# Fitting a nanobody to a bacterial universal stress protein

How can a binder cover a surface where greasy side chains lie beside charged ones? Burying the former is favorable, but stripping water from the latter is costly. This site on a bacterial universal stress protein has both.

Target: MFKPKKILVPTDFSDHADRALEKAIDIAKEEGSEIILFHVIHEDFQTCVVDYCFTADEIDAFKKRVFQAASENMQKQLDKFPSSKEVKVSIEARNGIPYEEIIKLQEEKGADLIVISPHGRSAIKAFFMGNVASRVLKHAKGEVLLVK

Starting nanobody: EVQLQASGGGFVQPGGSLRLSCAASGYDSDDYNRGWFRQAPGKEREFVSAIFWRYYGITYYADSVKGRFTISRDNSKNTVYLQMNSLRAEDTATYYCAPFRLRRRPSPPVKGTYWGQGTQVTVSS

Backbone model:
């Protein structure tokens, strides 16, 4: 009988991610698991615009603002599910390539289950959809649950 | 290729207001943030304000304009605006808008981005 202790739930704030989170909450309630709700910020924080380069202080300020927004959105997502108050949930955000950061965090935190949707948010860039789930399935070293 | 056109500059008295526009021609890309920059004669170009489209329109302002300027985006027209209120003589400059990404790994030089003509803002009594 598989009894996950720590469930990693990647999110892109889509309705598909909502279904994955809801399923993860259900599992966590039943098994006493904790949840890590995780968002990967796929944005570069180092750039020059023609001959102007942002300073380190400007980049730090941009980064703080972006991470704050990600945390706020994850909290809004959790608030859709009152049952999330019955389980231990932590929120984490990182900058990088989504599938790589998901795998890294799984290994770092010792998550024994990843719960994801095979479909992601259609953020106008279709080449990001589906690719995250397929790469997580290929590279993850633990159990993965796809939630349609 | 994305081309950005800044417009809406002019002559105003101190305390006045102007609204600048940054319109994209050609293909619009939601991958790009938009920034306003300015350069006064004999001075280096400086950052003014930015809007981060992919992050629900989060905005950021240089300290010198905070509270006086407001950046916004009209998604239906692919246009970014800079509302400038309480203008001061030190705001006199040519204003430019440009697309940008914050950081890339590896970090290649930004290609194809040009300042363009800009739009002149003159604040004088």

All structures here are predicted, and the binding outcomes are computed from them rather than measured. Numbering is sequential along each chain, and residues are the binder's unless marked as the target's. Each step mutates the best design so far, called the reference.

## Step 1: Proline in place of Leu102, glycine in place of Arg103

Q: Would these mutations hurt the binder's grip?

A: No, predicted binding holds steady, and the reference stays. The CDR3 loop loses packing and backbone hydrogen bonds around target Asp44, so the contacts do not explain the tie.

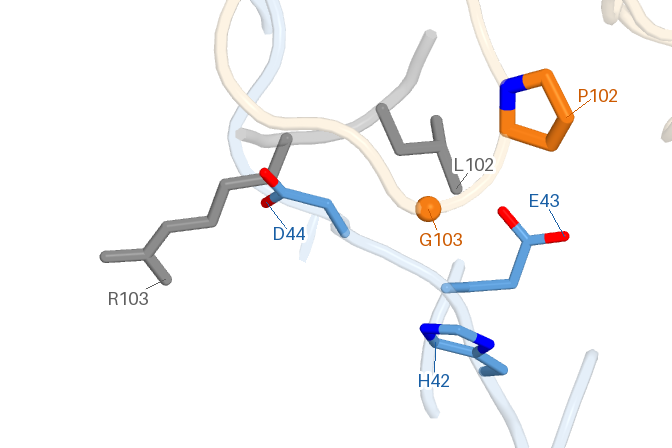
Pro102 and Gly103 near target His42, Glu43 and Asp44, with old side chains gray, new ones orange and target residues blue. Throughout, dashed lines are the polar contacts of just the one model drawn; the text counts only contacts that most of the models share.

## Step 2: Alanine in place of Thr113

Q: Which binds more tightly, this variant or the reference?

A: Neither; their predictions look equivalent, so threonine stays. Alanine gives up CDR3's packing against target Val50, suggesting that contact matters little.

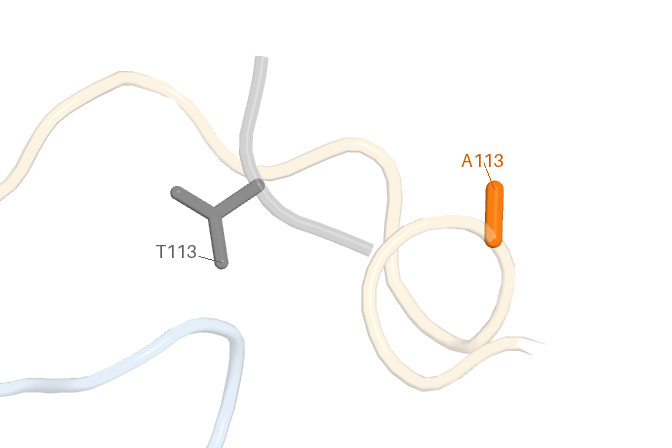
Alanine in place of Thr113.

## Step 3: Leucine in place of Arg54, lysine of Tyr56, glycine of Arg104 and Pro106

Q: Would this variant bind any differently?

A: Yes, more strongly by prediction, and it becomes the reference. The pose shifts: in CDR2, Leu54 packs against target Glu43 and Val66, while Tyr55 reaches target Phe13 and His39. These gains may outweigh lost contacts with target Asn73, Asp44, Gln46 and Thr47, though no single mutation can be credited.

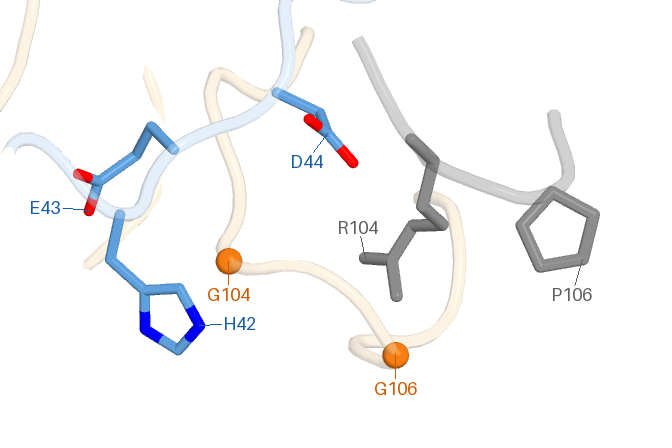
Gly104 and Gly106, with target His42, Glu43 and Asp44.

## Step 4: Phenylalanine in place of Leu102

Q: Is this variant going to bind worse?

A: No, it is predicted to bind better and is carried forward. The ring keeps leucine's contacts with target Glu43 and Phe45 and adds target Thr47 and Phe62. It probably fills this partly aromatic patch more completely, although Arg45 loses its salt bridge to target Asp51.

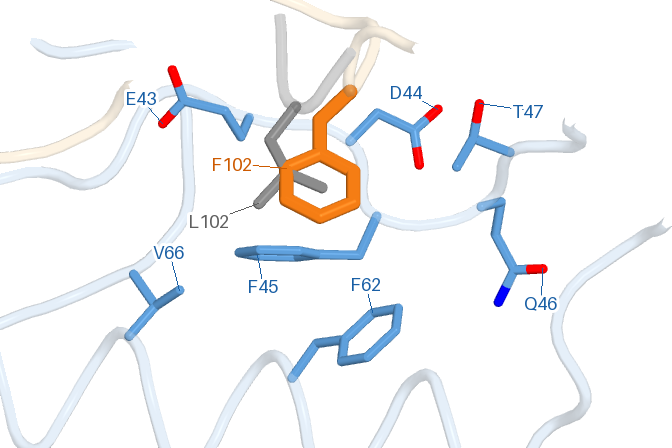
Phe102 among target Glu43, Phe45, Thr47 and Phe62.

## Step 5: Tyrosine in place of Phe100 and Phe102, glutamate of Arg103, serine of Arg105

Q: Is this variant a poorer binder?

A: Yes, far poorer in the prediction. Position 100 loses target Phe54, and position 102 loses target Phe45, Thr47 and Phe62. The added hydroxyls may resist burial, though the charge changes could also contribute.

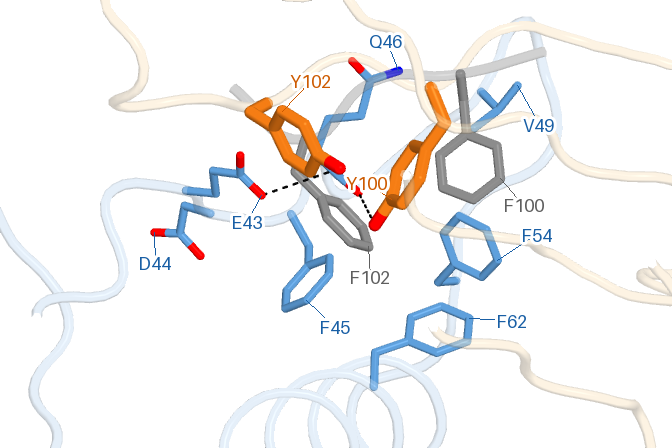
Tyr100 and Tyr102, with target Phe45, Val49, Phe54 and Phe62.

## Step 6: Leucine in place of Phe52, aspartate in place of Tyr55

Q: Would this pair loosen the grip?

A: Yes, predicted binding weakens greatly. Leucine only grazes target Val66 and loses target Phe62. Aspartate abandons all of tyrosine's contacts, including the hydrogen bond to target His39. A short, charged group probably cannot replace that ring.

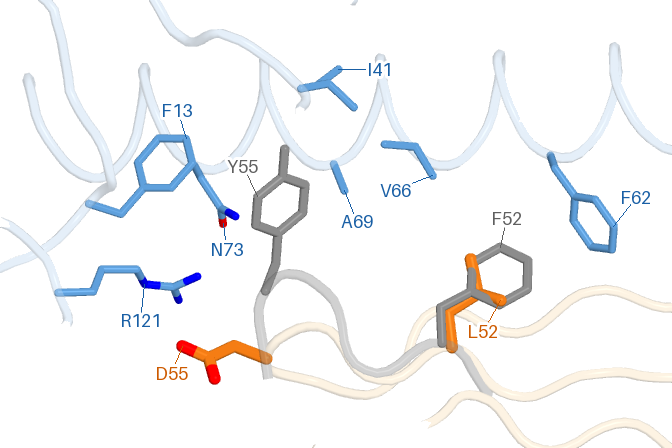
Leu52 and Asp55, with target Phe13, Phe62 and Val66.

## Step 7: Histidine in place of Leu54 and Tyr55, glutamate of Ile58 and Thr59

Q: Which holds tighter, this variant or the reference?

A: The reference, by a wide computed margin. His54 makes no lasting contact, His55 trades tyrosine's partners for target Val66 alone, and Glu58 loses that valine. Polar groups seem poorly matched to this largely nonpolar helix face.

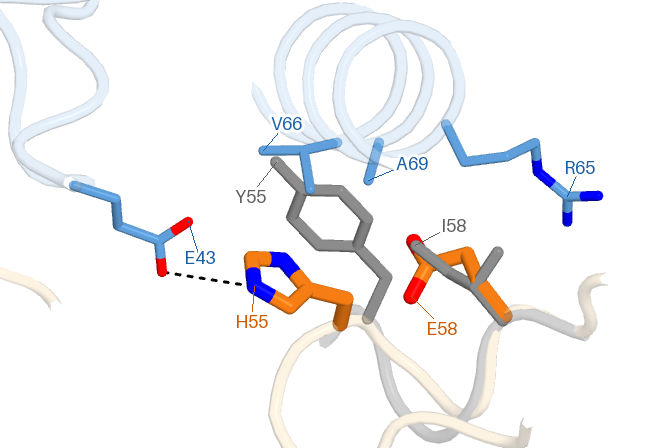
His55 and Glu58, with target Arg65, Val66 and Ala69.

## Step 8: Glutamine in place of Trp53, leucine of Tyr55, alanine of Phe100, tryptophan of Phe102

Q: Would these mutations change binding?

A: Yes, it is modelled as much weaker. Leu55 retains tyrosine's packing but not its hydrogen bond to target His39. Ala100, presumably too small, loses target Val49 and Phe54, while Trp102 loses target Thr47 and Phe62.

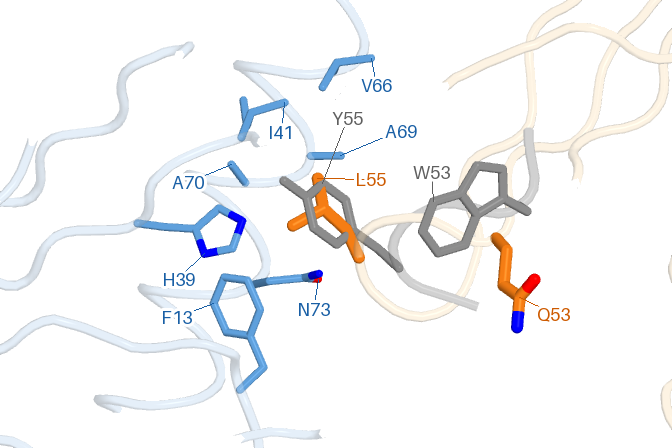
Gln53 and Leu55, with target Phe13, His39 and Ala69.

## Step 9: Aspartate in place of Tyr55, proline of Ile58, glutamate of Ala98, valine of Pro99

Q: Will this variant bind worse?

A: Yes, far worse by prediction. The pose shifts, Asp55 forfeits tyrosine's contacts, and Pro58 loses target Val66 and Ala69. Poorer coverage of the helix is a plausible cause.

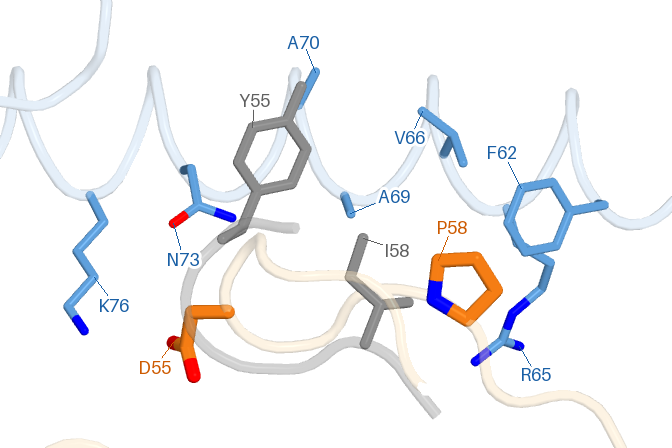
Asp55 and Pro58, with target Arg65, Val66, Ala69 and Asn73.

## Step 10: Methionine in place of Leu54, glutamate in place of Thr59

Q: Is this a poorer binder than the reference?

A: No, it is predicted to be better and becomes the reference. Met54 still lies against target Glu43 and Val66, and position 59 keeps its backbone hydrogen bond to target Arg65. These unchanged contacts leave the gain unexplained; methionine's flexibility or glutamate's attraction to that arginine might help.

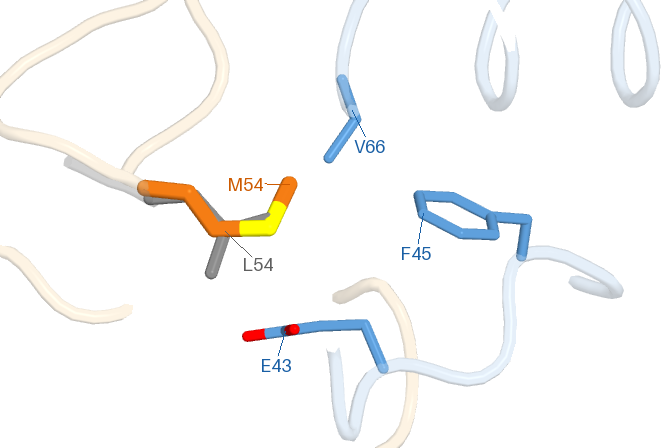
Met54 beside target Glu43, Phe45 and Val66.

## Step 11: Isoleucine in place of Arg34, arginine of Met54 and Gly104, leucine of Phe102

Q: Would these mutations hurt the grip?

A: Yes, computed binding falls sharply. Arg54 forms a salt bridge with target Glu43 but leaves target Val66 and approaches the like charge of target Arg121. Leu102 surrenders target Thr47 and Phe62. The new ion pair apparently cannot compensate.

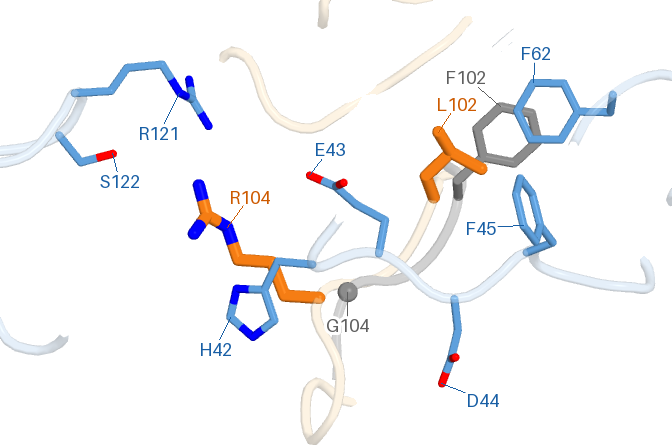
Leu102 and Arg104, with target His42, Glu43 and Phe45.

## Step 12: Tyrosine in place of Phe52 and Phe100, valine of Ile58, leucine of Phe102

Q: Between this variant and the reference, which binds more tightly?

A: The reference is predicted to, by far. Tyr52 gains a hydrogen bond to target Glu43, but both it and Leu102 lose target Phe62, and Val58 loses target Val66. Tyr100 touches more residues, so extra contacts alone seem insufficient.

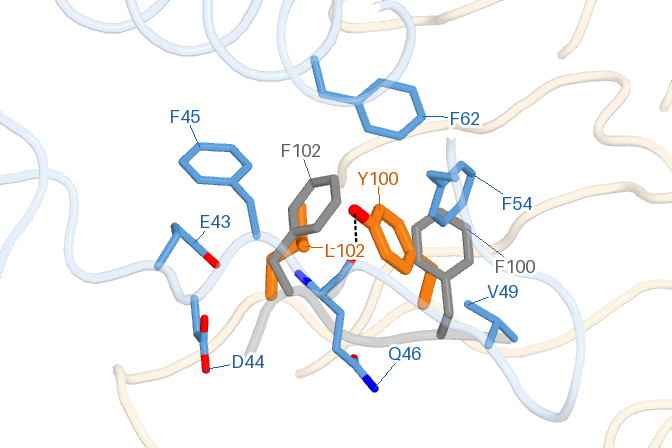
Tyr100 and Leu102, with target Phe45, Val49, Phe54 and Phe62.

## Step 13: Isoleucine in place of Phe100, alanine of Arg103, threonine of Gly104 and Tyr114

Q: Would this variant bind differently?

A: Yes, much more weakly in the model. Ala103 preserves the backbone hydrogen bond to target Asp44. Ile100 keeps target Val49 but misses target Phe54, suggesting that the ring's reach matters.

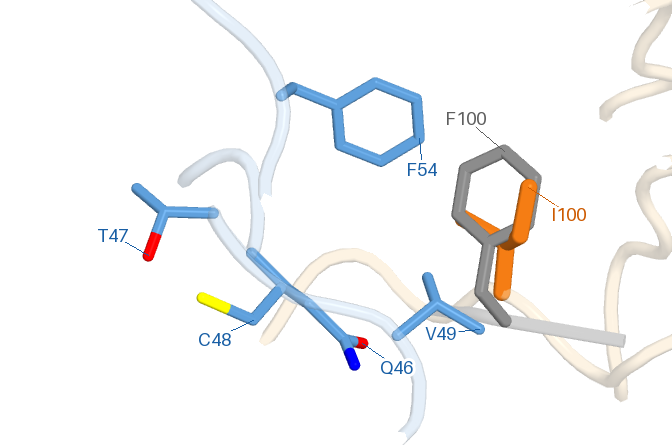
Ile100, with target Gln46, Val49 and Phe54.

## Step 14: Isoleucine in place of Tyr55, serine of Phe100, tyrosine of Phe102 and Thr113

Q: Is binding going to worsen?

A: Yes, the predicted loss is large. Ile55 retains only target Phe13, Ser100 merely brushes target Val49, and Tyr102 loses target Phe62. Backbone hydrogen bonds to target Asp44 and Thr47 also vanish, so both loops probably suffer.

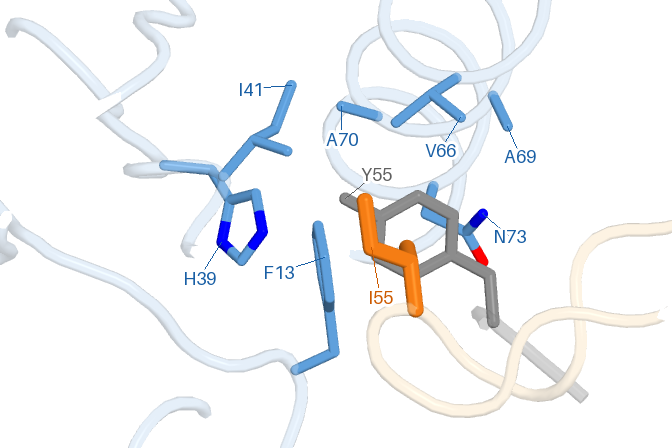
Ile55, with target Phe13, His39 and Ala69.

## Step 15: Leucine in place of Phe52, phenylalanine of Tyr55, glutamate of Phe102, glutamine of Arg103

Q: Does this make a poorer binder?

A: Yes, a far poorer one by prediction. Lacking the hydroxyl, Phe55 loses the hydrogen bond to target His39. Positions 52 and 102 both lose target Phe62, and Glu102 may be repelled by target Glu43.

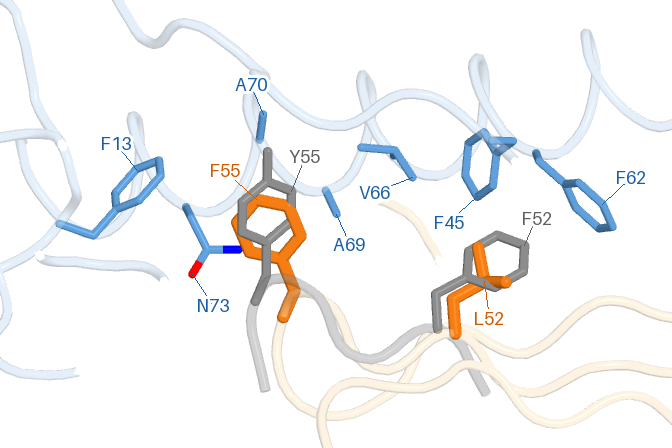
Leu52 and Phe55, with target Phe13, Phe45 and Phe62.

## Step 16: Alanine in place of Phe52, glutamate in place of Met54

Q: Would this pair weaken the binder's hold?

A: Yes, a severe weakening is predicted. Alanine loses target Phe62 and Val66, while Glu54 exchanges packing for a negative charge beside target Glu43. Lost burial and repulsion may both contribute.

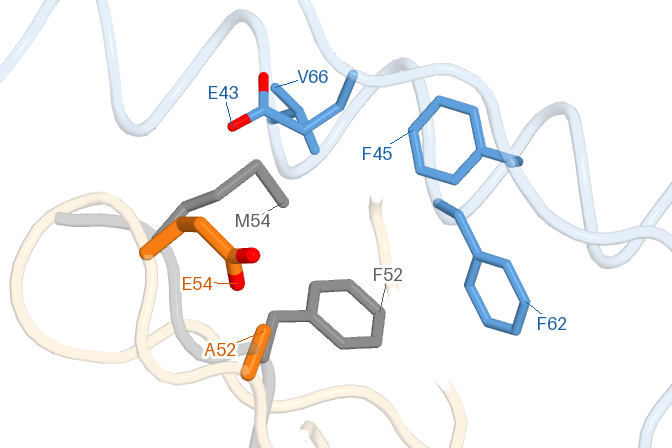
Ala52 and Glu54, with target Glu43, Phe62 and Val66.

## What this target asks of a binder

The best design comes from step 10 and is predicted to bind far better than the start. It carries Met54, Lys56, Glu59, Phe102, Gly104 and Gly106.

Final nanobody: EVQLQASGGGFVQPGGSLRLSCAASGYDSDDYNRGWFRQAPGKEREFVSAIFWMYKGIEYYADSVKGRFTISRDNSKNTVYLQMNSLRAEDTATYYCAPFRFRGRGSPPVKGTYWGQGTQVTVSS

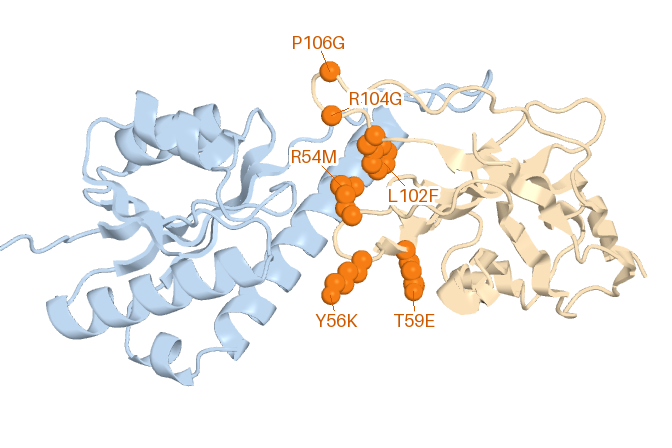
The final complex, target pale blue and binder pale orange, with mutated side chains as orange spheres.

The predictions favor broad nonpolar packing supported by hydrogen bonds. The clearest case is phenylalanine at 102, against target Phe45 and Phe62, the only gain traced to a single mutation. Combined mutations suggest keeping phenylalanine at 52 and 100, isoleucine at 58, and tyrosine at 55 for its ring and its bond to target His39. They also favor methionine at 54 paired with glutamate at 59.

Framework residues Phe37, Phe47 and Trp115, never varied, cover the target loop bearing Val49, Tyr52 and Phe54, while the CDR3 backbone bonds to target Asp44 and Thr47.

Designs fare poorly in the predictions when they shrink the rings at 52, 55, 100 or 102, add hydroxyls to the three phenylalanines among them, or put a charge at 54 or 55.